# Reading a nanobody interface on the B5 domain

Target sequence: KSAEPVKLRREAIHRLLGPIGVENDNRYLEDDIIETSLLALGCELSPYNEGWLVIVPPSRRRDLSREVDLIEEVSRLVGFDRFEA

Starting nanobody: AVQLQASGGGFVQPGGSLRLSCAASGFIDSIGVTGWFRQAPGKEREFVSAINSNTGLTYYADSVKGRFTISRDNSKNTVYLQMNSLRAEDTATYYCAASLRGRGSYYDPESYNYWGQGTQVTVSS

A model of the two together, with the target as the first chain:
């Protein structure tokens, strides 16, 4: 009936995408931006301490089925320019 | 400026329920996140729950998940914390707080710009 949630960890996002391009600060993509991006994709979110349980809309389930898929999609929406090369 | 008025505290036996209210006034259109924190005597202020008024997302500390429910009544600019199955360790002064931009972490008191006066919750056998 309903899709199985994808477990999306904050640490996994930070590890894969790295810090945003702010020297000396070592800042990472903020929760609010991650949440807004996923909601814009039509996902349902359930936050928890280490990240989010994400339910992907039916139209995207074929291409957004894994944690890494969600991370790549977030980076695409946010813009690859924001991260260090 | 934003003013927050917390209310609804009281004395209750273990297993009981209370509903806290956090009414906002002033420049409320810029509030992004409203949160509840609590502080027991001799302890540091700890995160309880929060709600993002823009996204509708709700957040809970592990110690209260499943027992507390946060909600918002947009028509009254009021955030509620329904506390069920109360335990002695829930005894504390509860403070509501608001963040103007939603930046920072919902669990971090330093991310909040405005704080209400506390309301006492006492759970005693």
């Amino acid at each position: 009936k309903s899709a199985e949630p994808v477990k999306l960890r904050r640490e996994a996002i930070h590890r894969l995408l790295g810090p945003i391009g702010v020297e000396n600060d070592n800042r990472y993509l903020e929760d609010d931006i991650i949440e807004t991006s996923l909601l814009a994709l039509g996902c349902e979110l359930s936050p928890y301490n280490e990240g989010w349980l994400v339910i992907v809309p039916p139209s995207r389930r074929r291409d957004l089925s894994r944690e890494v898929d969600l991370i790549e999609e977030v980076s695409r929406l946010v813009g690859f320019d924001r991260f260090e090369a | 400026a934003v003013q927050l008025q917390a209310s609804g505290g009281g004395f209750v036996q273990p297993g009981g329920s209370l509903r806290l209210s956090c009414a906002a006034s002033g420049f409320i259109d810029s509030i992004g996140v409203t949160g509840w924190f609590r502080q027991a005597p001799g302890k540091e202020r700890e995160f309880v729950s929060a709600i993002n008024s823009n996204t509708g997302l709700t957040y809970y500390a592990d110690s209260v998940k499943g027992r507390f429910t946060i909600s918002r009544d947009n028509s009254k600019n009021t955030v509620y914390l329904q506390m069920n199955s109360l335990r002695a360790e829930d005894t504390a002064t509860y403070y509501c707080a608001a963040s103007l931009r939603g930046r920072g972490s919902y669990y971090d008191p330093e991310s909040y710009n405005y704080w209400g006066q506390g309301t006492q919750v006492t759970v005693s056998s």

The target is the B5 domain of the phenylalanine–tRNA ligase beta subunit from Prochlorococcus marinus. Its site combines an acidic helix (Asp31, Asp32, Glu35), a hydrophobic patch (Leu39, Leu45, Pro47), a loop (Tyr48, Asn49) and Arg10 on another helix. All structures and binding outcomes here are computed, not measured.

Each candidate edits the baseline, the best nanobody so far. Edited residues always belong to the binder, and numbering runs sequentially along each chain, without an antibody scheme.

## CDR2 and the acidic helix

Problem: The first candidate has phenylalanine in place of Thr55, threonine in place of Leu57 and leucine in place of Tyr59, all in CDR2. Thr55 touches target Leu39; Leu57 lies against target Glu35, Leu45 and Pro47; Tyr59 hydrogen-bonds to that glutamate and touches the proline. What happens?

Solution: It is predicted to bind worse. No reliable pose emerges, perhaps because the smaller side chains at 57 and 59 give up packing and a hydrogen bond.

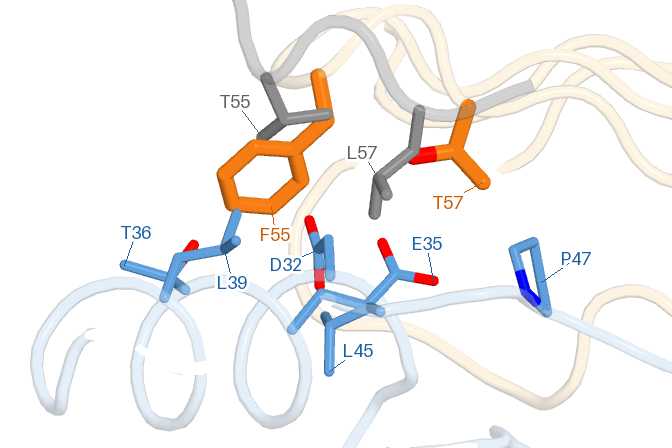
Threonine in place of Leu57 and phenylalanine in place of Thr55, with old side chains gray, new ones orange and target residues, including Glu35 and Leu39, blue. Only one of the repeated predictions is pictured each time, with dashes for its possible hydrogen bonds; the discussion ignores those that don't recur across predictions.

Problem: What about valine in place of Thr55, with lysine in place of Ser105 and aspartate in place of Glu110 in CDR3? Only Thr55 has a steady contact, with target Leu39.

Solution: Predicted binding is worse, and the placement is uncertain. Valine keeps threonine's shape without its hydroxyl, but the contacts do not explain the loss.

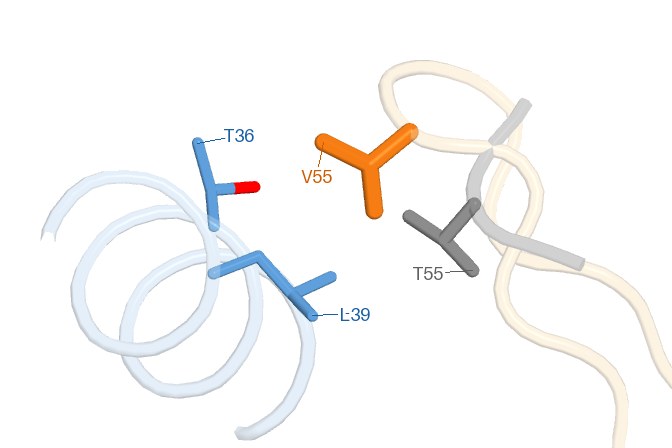
Valine in place of Thr55, near target Thr36 and Leu39.

Problem: Suppose valine in place of Thr55 comes with leucine in place of Arg101, arginine in place of Tyr106 and glycine in place of Asp108. In CDR3, Arg101 grazes target Asp32, Tyr106 brushes target Asp31 and Tyr48, and Asp108 has no steady partner. How does this fare?

Solution: This candidate is also predicted to bind worse and has no dependable pose. Glycine may loosen the loop, though no edit can be singled out.

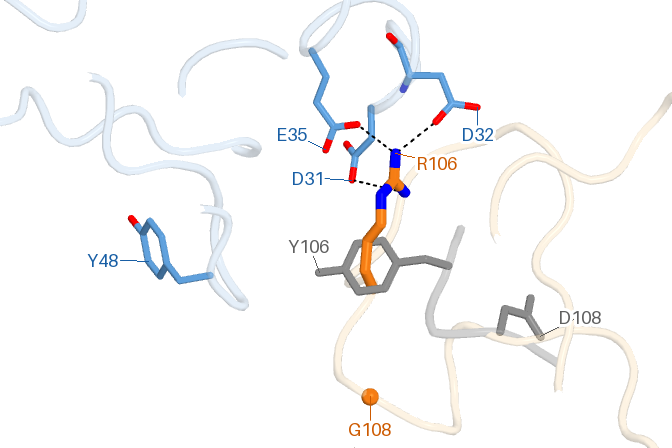
Arginine in place of Tyr106 and glycine in place of Asp108, with target Asp31, Asp32 and Tyr48.

Problem: Now take threonine in place of Ile28 and isoleucine in place of Val33 in CDR1, plus histidine in place of Thr55 and arginine in place of Gly104. Thr55 on target Leu39 is their only steady contact. What follows?

Solution: It is predicted to bind better and becomes the baseline. His55 keeps target Leu39 and adds packing and a hydrogen bond with target Glu35, plausibly because its ring offers both a flat face and a donor. Arg104 skims target Asp31, and the CDR1 edits make no steady contact. Elsewhere, binder Tyr107 gains a hydrogen bond to target Arg10, and binder Arg103 nears the like charge of target Arg27.

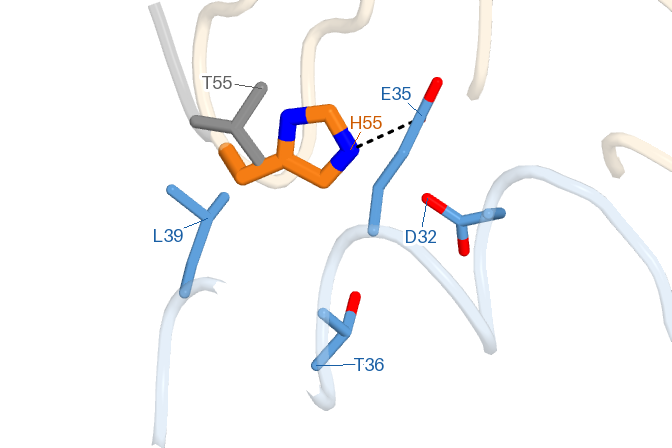
Histidine in place of Thr55, beside target Glu35 and Leu39.

Problem: Consider tyrosine in place of Asn54, tyrosine in place of His55 and tryptophan in place of Tyr106. Asn54 grazes target Asp32, His55 bonds to target Glu35, and Tyr106 now hydrogen-bonds to the backbone of target Tyr48. What do larger side chains do?

Solution: Predicted binding is far worse, with no trustworthy pose. The rings may crowd the site and disrupt both hydrogen bonds.

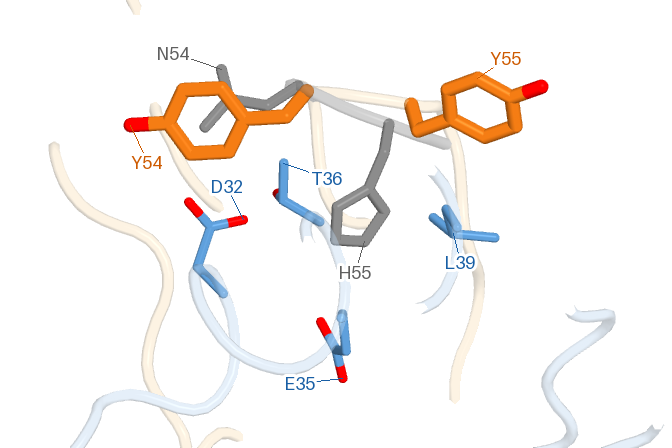
Tyrosines in place of His55 and Asn54, overlaid on the baseline pose near target Asp32 and Glu35.

Problem: What of lysine in place of Tyr59, serine in place of Gly102 and tyrosine in place of Ser105? Tyr59 bonds to target Glu35, Gly102 lightly touches target Glu30, Asp31 and Asp32, and Ser105 now hydrogen-bonds to target Arg10.

Solution: The candidate is predicted to bind much worse and cannot be placed reliably. Lysine complements glutamate's charge but probably cannot reproduce the ring's packing, and the CDR3 edits may also cost something.

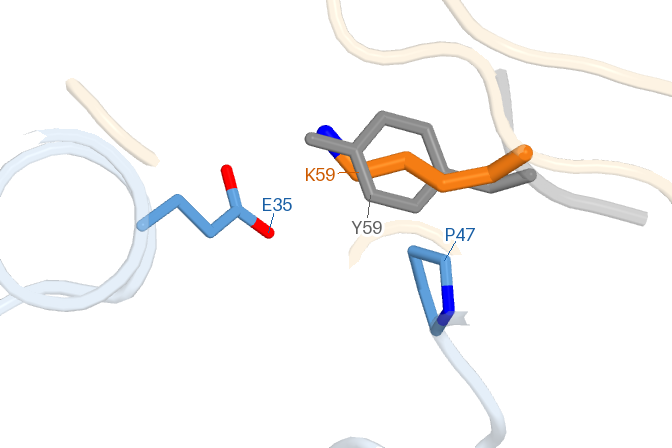
Lysine in place of Tyr59, with target Glu35 and Pro47.

## CDR3 and its neighbours in CDR2

Problem: Next come serine in place of Arg104, arginine in place of Ser105 and phenylalanine in place of Tyr107. Arg104 skims target Asp31, Ser105 and Tyr107 both hydrogen-bond to target Arg10, and Tyr107 rests on target Asn49. Which way does this go?

Solution: Better binding is predicted, and all three edits enter the baseline. Ser104 still skims target Asp31 and Phe107 stays on target Asn49. Both bonds to target Arg10 vanish, and Arg105 lies against it despite their like charges, so the contacts do not explain the gain.

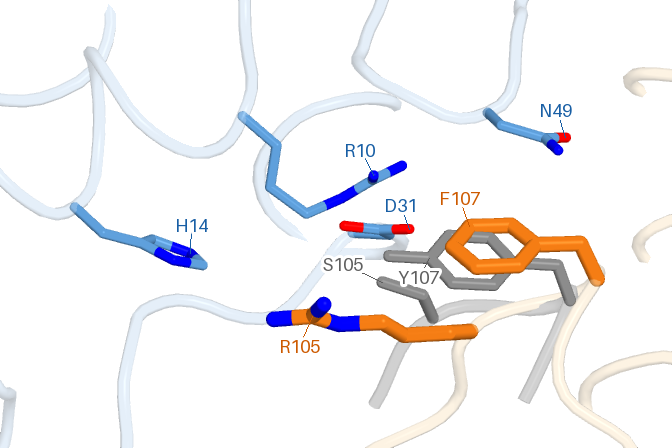
Arginine in place of Ser105 and phenylalanine in place of Tyr107, near target Arg10 and Asn49.

Problem: Try arginine in place of Tyr59, glycine in place of Arg101 and lysine in place of Arg103. Tyr59 touches target Glu35 and Pro47, Arg101 now lacks a steady partner, and Arg103 sits near target Arg27. What results?

Solution: It is predicted to bind far worse, without a credible pose. Losing the tyrosine's packing is a likely contributor.

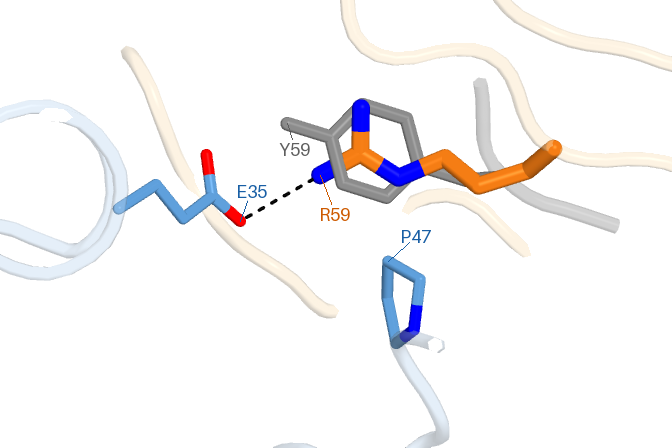
Arginine in place of Tyr59, beside target Glu35 and Pro47.

Problem: What if arginine in place of Tyr59 comes instead with threonine in place of Arg103, near target Arg27, and leucine in place of Phe107, on target Asn49?

Solution: Again predicted binding is far worse and the pose unresolved. Removing a possible charge repulsion apparently cannot offset losing the two aromatic rings.

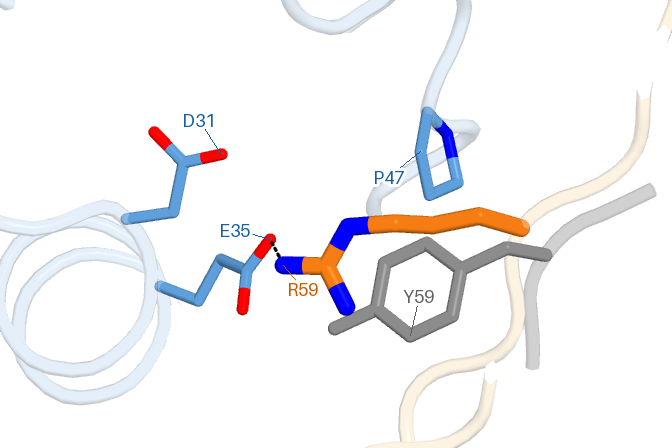
Arginine in place of Tyr59, with target Asp31, Glu35 and Pro47.

Problem: This candidate has methionine in place of His55, asparagine in place of Leu57, threonine in place of Tyr106 and glutamate in place of Phe107. The first two old residues cover target Glu35 and the hydrophobic patch, and the others meet target Pro47, Tyr48 and Asn49. What do you expect?

Solution: Much worse binding is predicted, with no clear placement. Polar replacements at 57 and 107 probably suit these packing roles poorly, and methionine lacks histidine's donor.

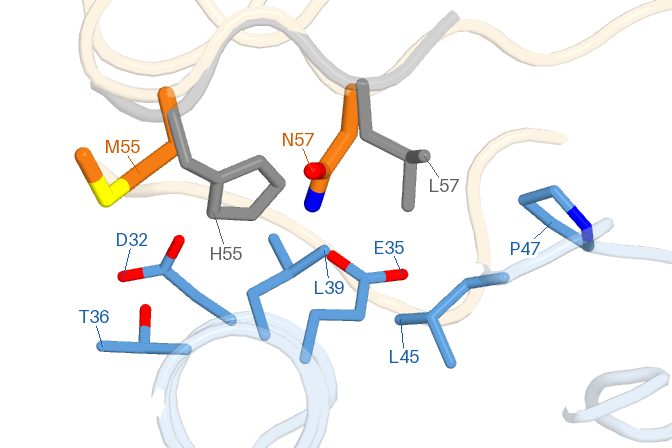
Asparagine in place of Leu57 and methionine in place of His55, overlaid on the baseline pose by target Glu35, Leu39 and Leu45.

Problem: How do three reversions fare: threonine in place of His55, arginine in place of Ser104 and tyrosine in place of Phe107? His55 meets target Glu35, Thr36 and Leu39, Ser104 grazes target Asp31, and Phe107 rests on target Asn49.

Solution: The candidate is predicted to bind far worse. Thr55 keeps only target Leu39, Arg104 brushes target Glu30, and Tyr107 scarcely reaches target Asn49. The lost bond to target Glu35 is a plausible cause.

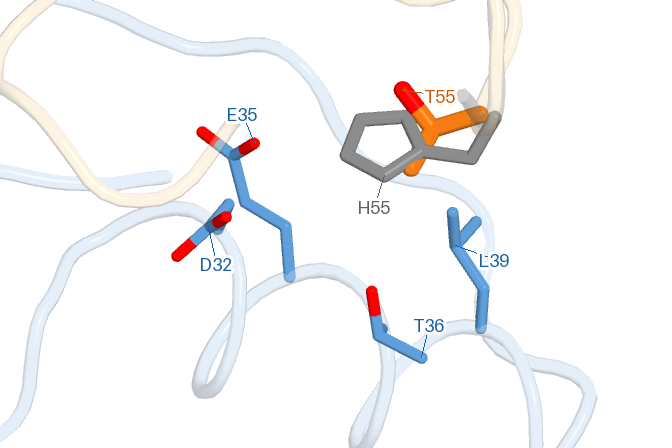
Threonine in place of His55, near target Glu35, Thr36 and Leu39.

## Between the helix and the target loop

Problem: Take alanine in place of Ile33, threonine in place of His55, arginine in place of Tyr106 and tyrosine in place of Phe107. Ile33 has no steady contact, while His55 and Phe107 sit as before. Tyr106 touches target Pro47 and bonds to the backbone of target Tyr48 and Asn49. What is the effect?

Solution: Predicted binding is worse. Arg106 forms a salt bridge with target Asp32, Tyr107 lies on target Tyr48 and Asn49, and binder Ser104 settles against target Asp31. Thr55 touches only target Leu39, a loss that may outweigh those additions.

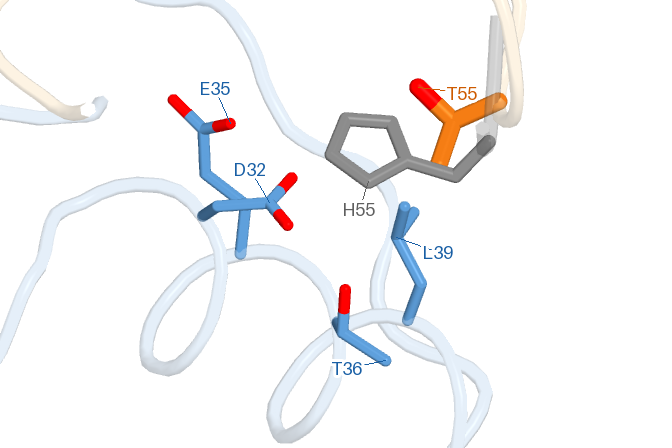
Threonine in place of His55, with target Asp32, Glu35 and Leu39.

Problem: What comes of phenylalanine in place of Tyr59, lysine in place of Arg101 and asparagine in place of Tyr106? Tyr59 bonds to target Glu35 and Tyr106 to the target loop, while Arg101 has no steady partner.

Solution: It is predicted to bind much worse, and no convincing pose appears. Phenylalanine lacks the hydroxyl that bonds to glutamate, which may matter, although that edit is not isolated.

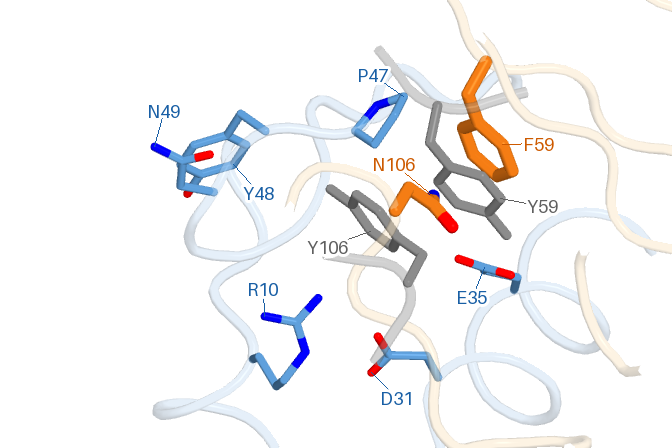
Phenylalanine in place of Tyr59 and asparagine in place of Tyr106, near target Glu35, Pro47 and Tyr48.

Problem: Consider valine in place of His55, leucine in place of both Ser104 and Tyr106, and glutamate in place of Phe107. His55 bonds to the target helix, Ser104 grazes it, and the aromatic pair meets the target loop. Better or worse?

Solution: Binding is predicted to be far worse, with the placement in doubt. Aliphatic side chains cannot hydrogen-bond, and the acidic site may repel glutamate.

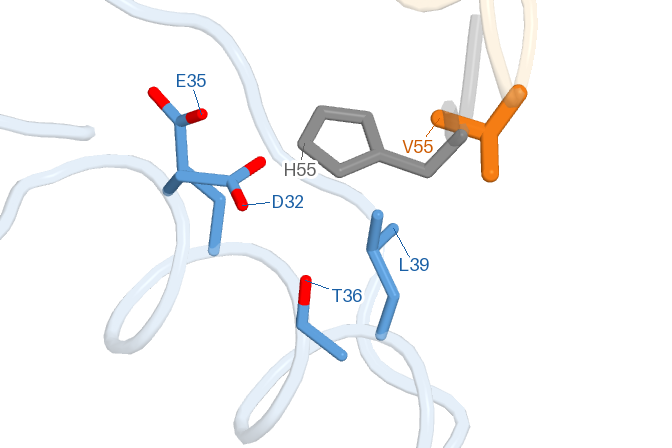
Valine in place of His55, overlaid on the baseline pose beside target Glu35 and Leu39.

Problem: What about arginine in place of Leu57, tyrosine in place of Gly102 and asparagine in place of Ser104? Leu57 lies on target Glu35, Leu45 and Pro47, while the others brush target Glu30 and Asp31, respectively.

Solution: Far worse binding is predicted, with no firm pose. A charge on the hydrophobic patch is probably costly, as added bulk at 102 may be.

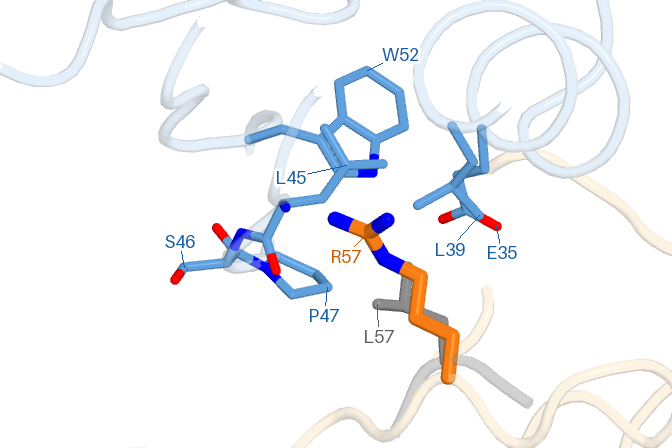
Arginine in place of Leu57, overlaid on the baseline pose near target Glu35, Leu45 and Pro47.

Problem: Suppose alanine in place of Ile33 joins aspartate in place of Leu100 and arginine in place of Tyr106. Only Tyr106 has steady contacts, with target Pro47, Tyr48 and Asn49. What happens?

Solution: It is predicted to bind better and becomes the baseline. Arg106 forms a salt bridge with target Asp32, while binder Ser104 bonds to the backbone of target Asp31 and nestles against both aspartates. Ala33 and Asp100 make no steady contact. Charge pairing probably helps, though both earlier candidates with Arg106, which lack His55 and Phe107, fare worse than their baselines.

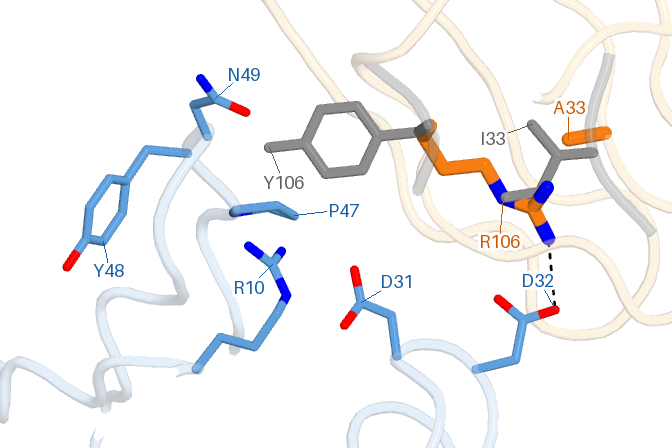
Arginine in place of Tyr106 and alanine in place of Ile33, with target Asp31, Asp32 and Tyr48.

## The whole interface

This last candidate is the best overall. It is predicted to bind far better than the start, with moderate confidence in the modelled interface.

Final nanobody: AVQLQASGGGFVQPGGSLRLSCAASGFTDSIGATGWFRQAPGKEREFVSAINSNHGLTYYADSVKGRFTISRDNSKNTVYLQMNSLRAEDTATYYCAASDRGRSRRFDPESYNYWGQGTQVTVSS

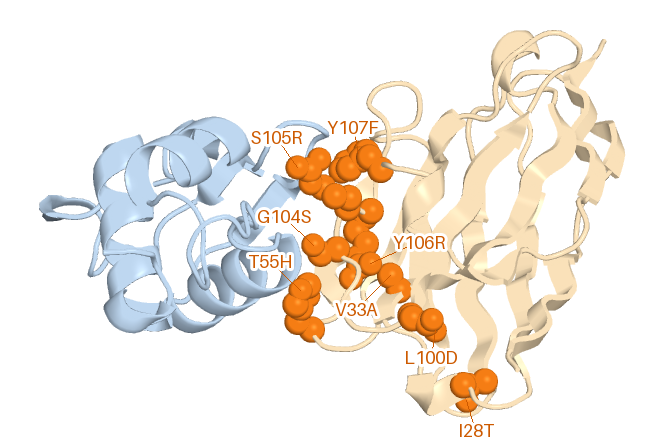
The final complex, with the target pale blue, the binder pale orange and side chains that differ from the start as orange spheres.

The predictions favor a CDR2 that surrounds target Glu35, with hydrogen-bonding rings at binder His55 and Tyr59 and hydrophobic Leu57 on target Leu45 and Pro47. Binder Asn52 adds a hydrogen bond to target Asp32. In CDR3, they favor small, polar Ser104 at target Asp31, positive Arg106 at target Asp32 and aromatic Phe107 across target Pro47, Tyr48 and Asn49. Binder Arg105 appears tolerated beside target Arg10.

Because the edits come in groups, these preferences are inferences. The predictions argue against polar or charged side chains at 57, against replacing His55 or Tyr59, and against losing the ring at 107. Positive charge seems useful where it reaches a carboxylate and leaves the CDR2 contacts intact.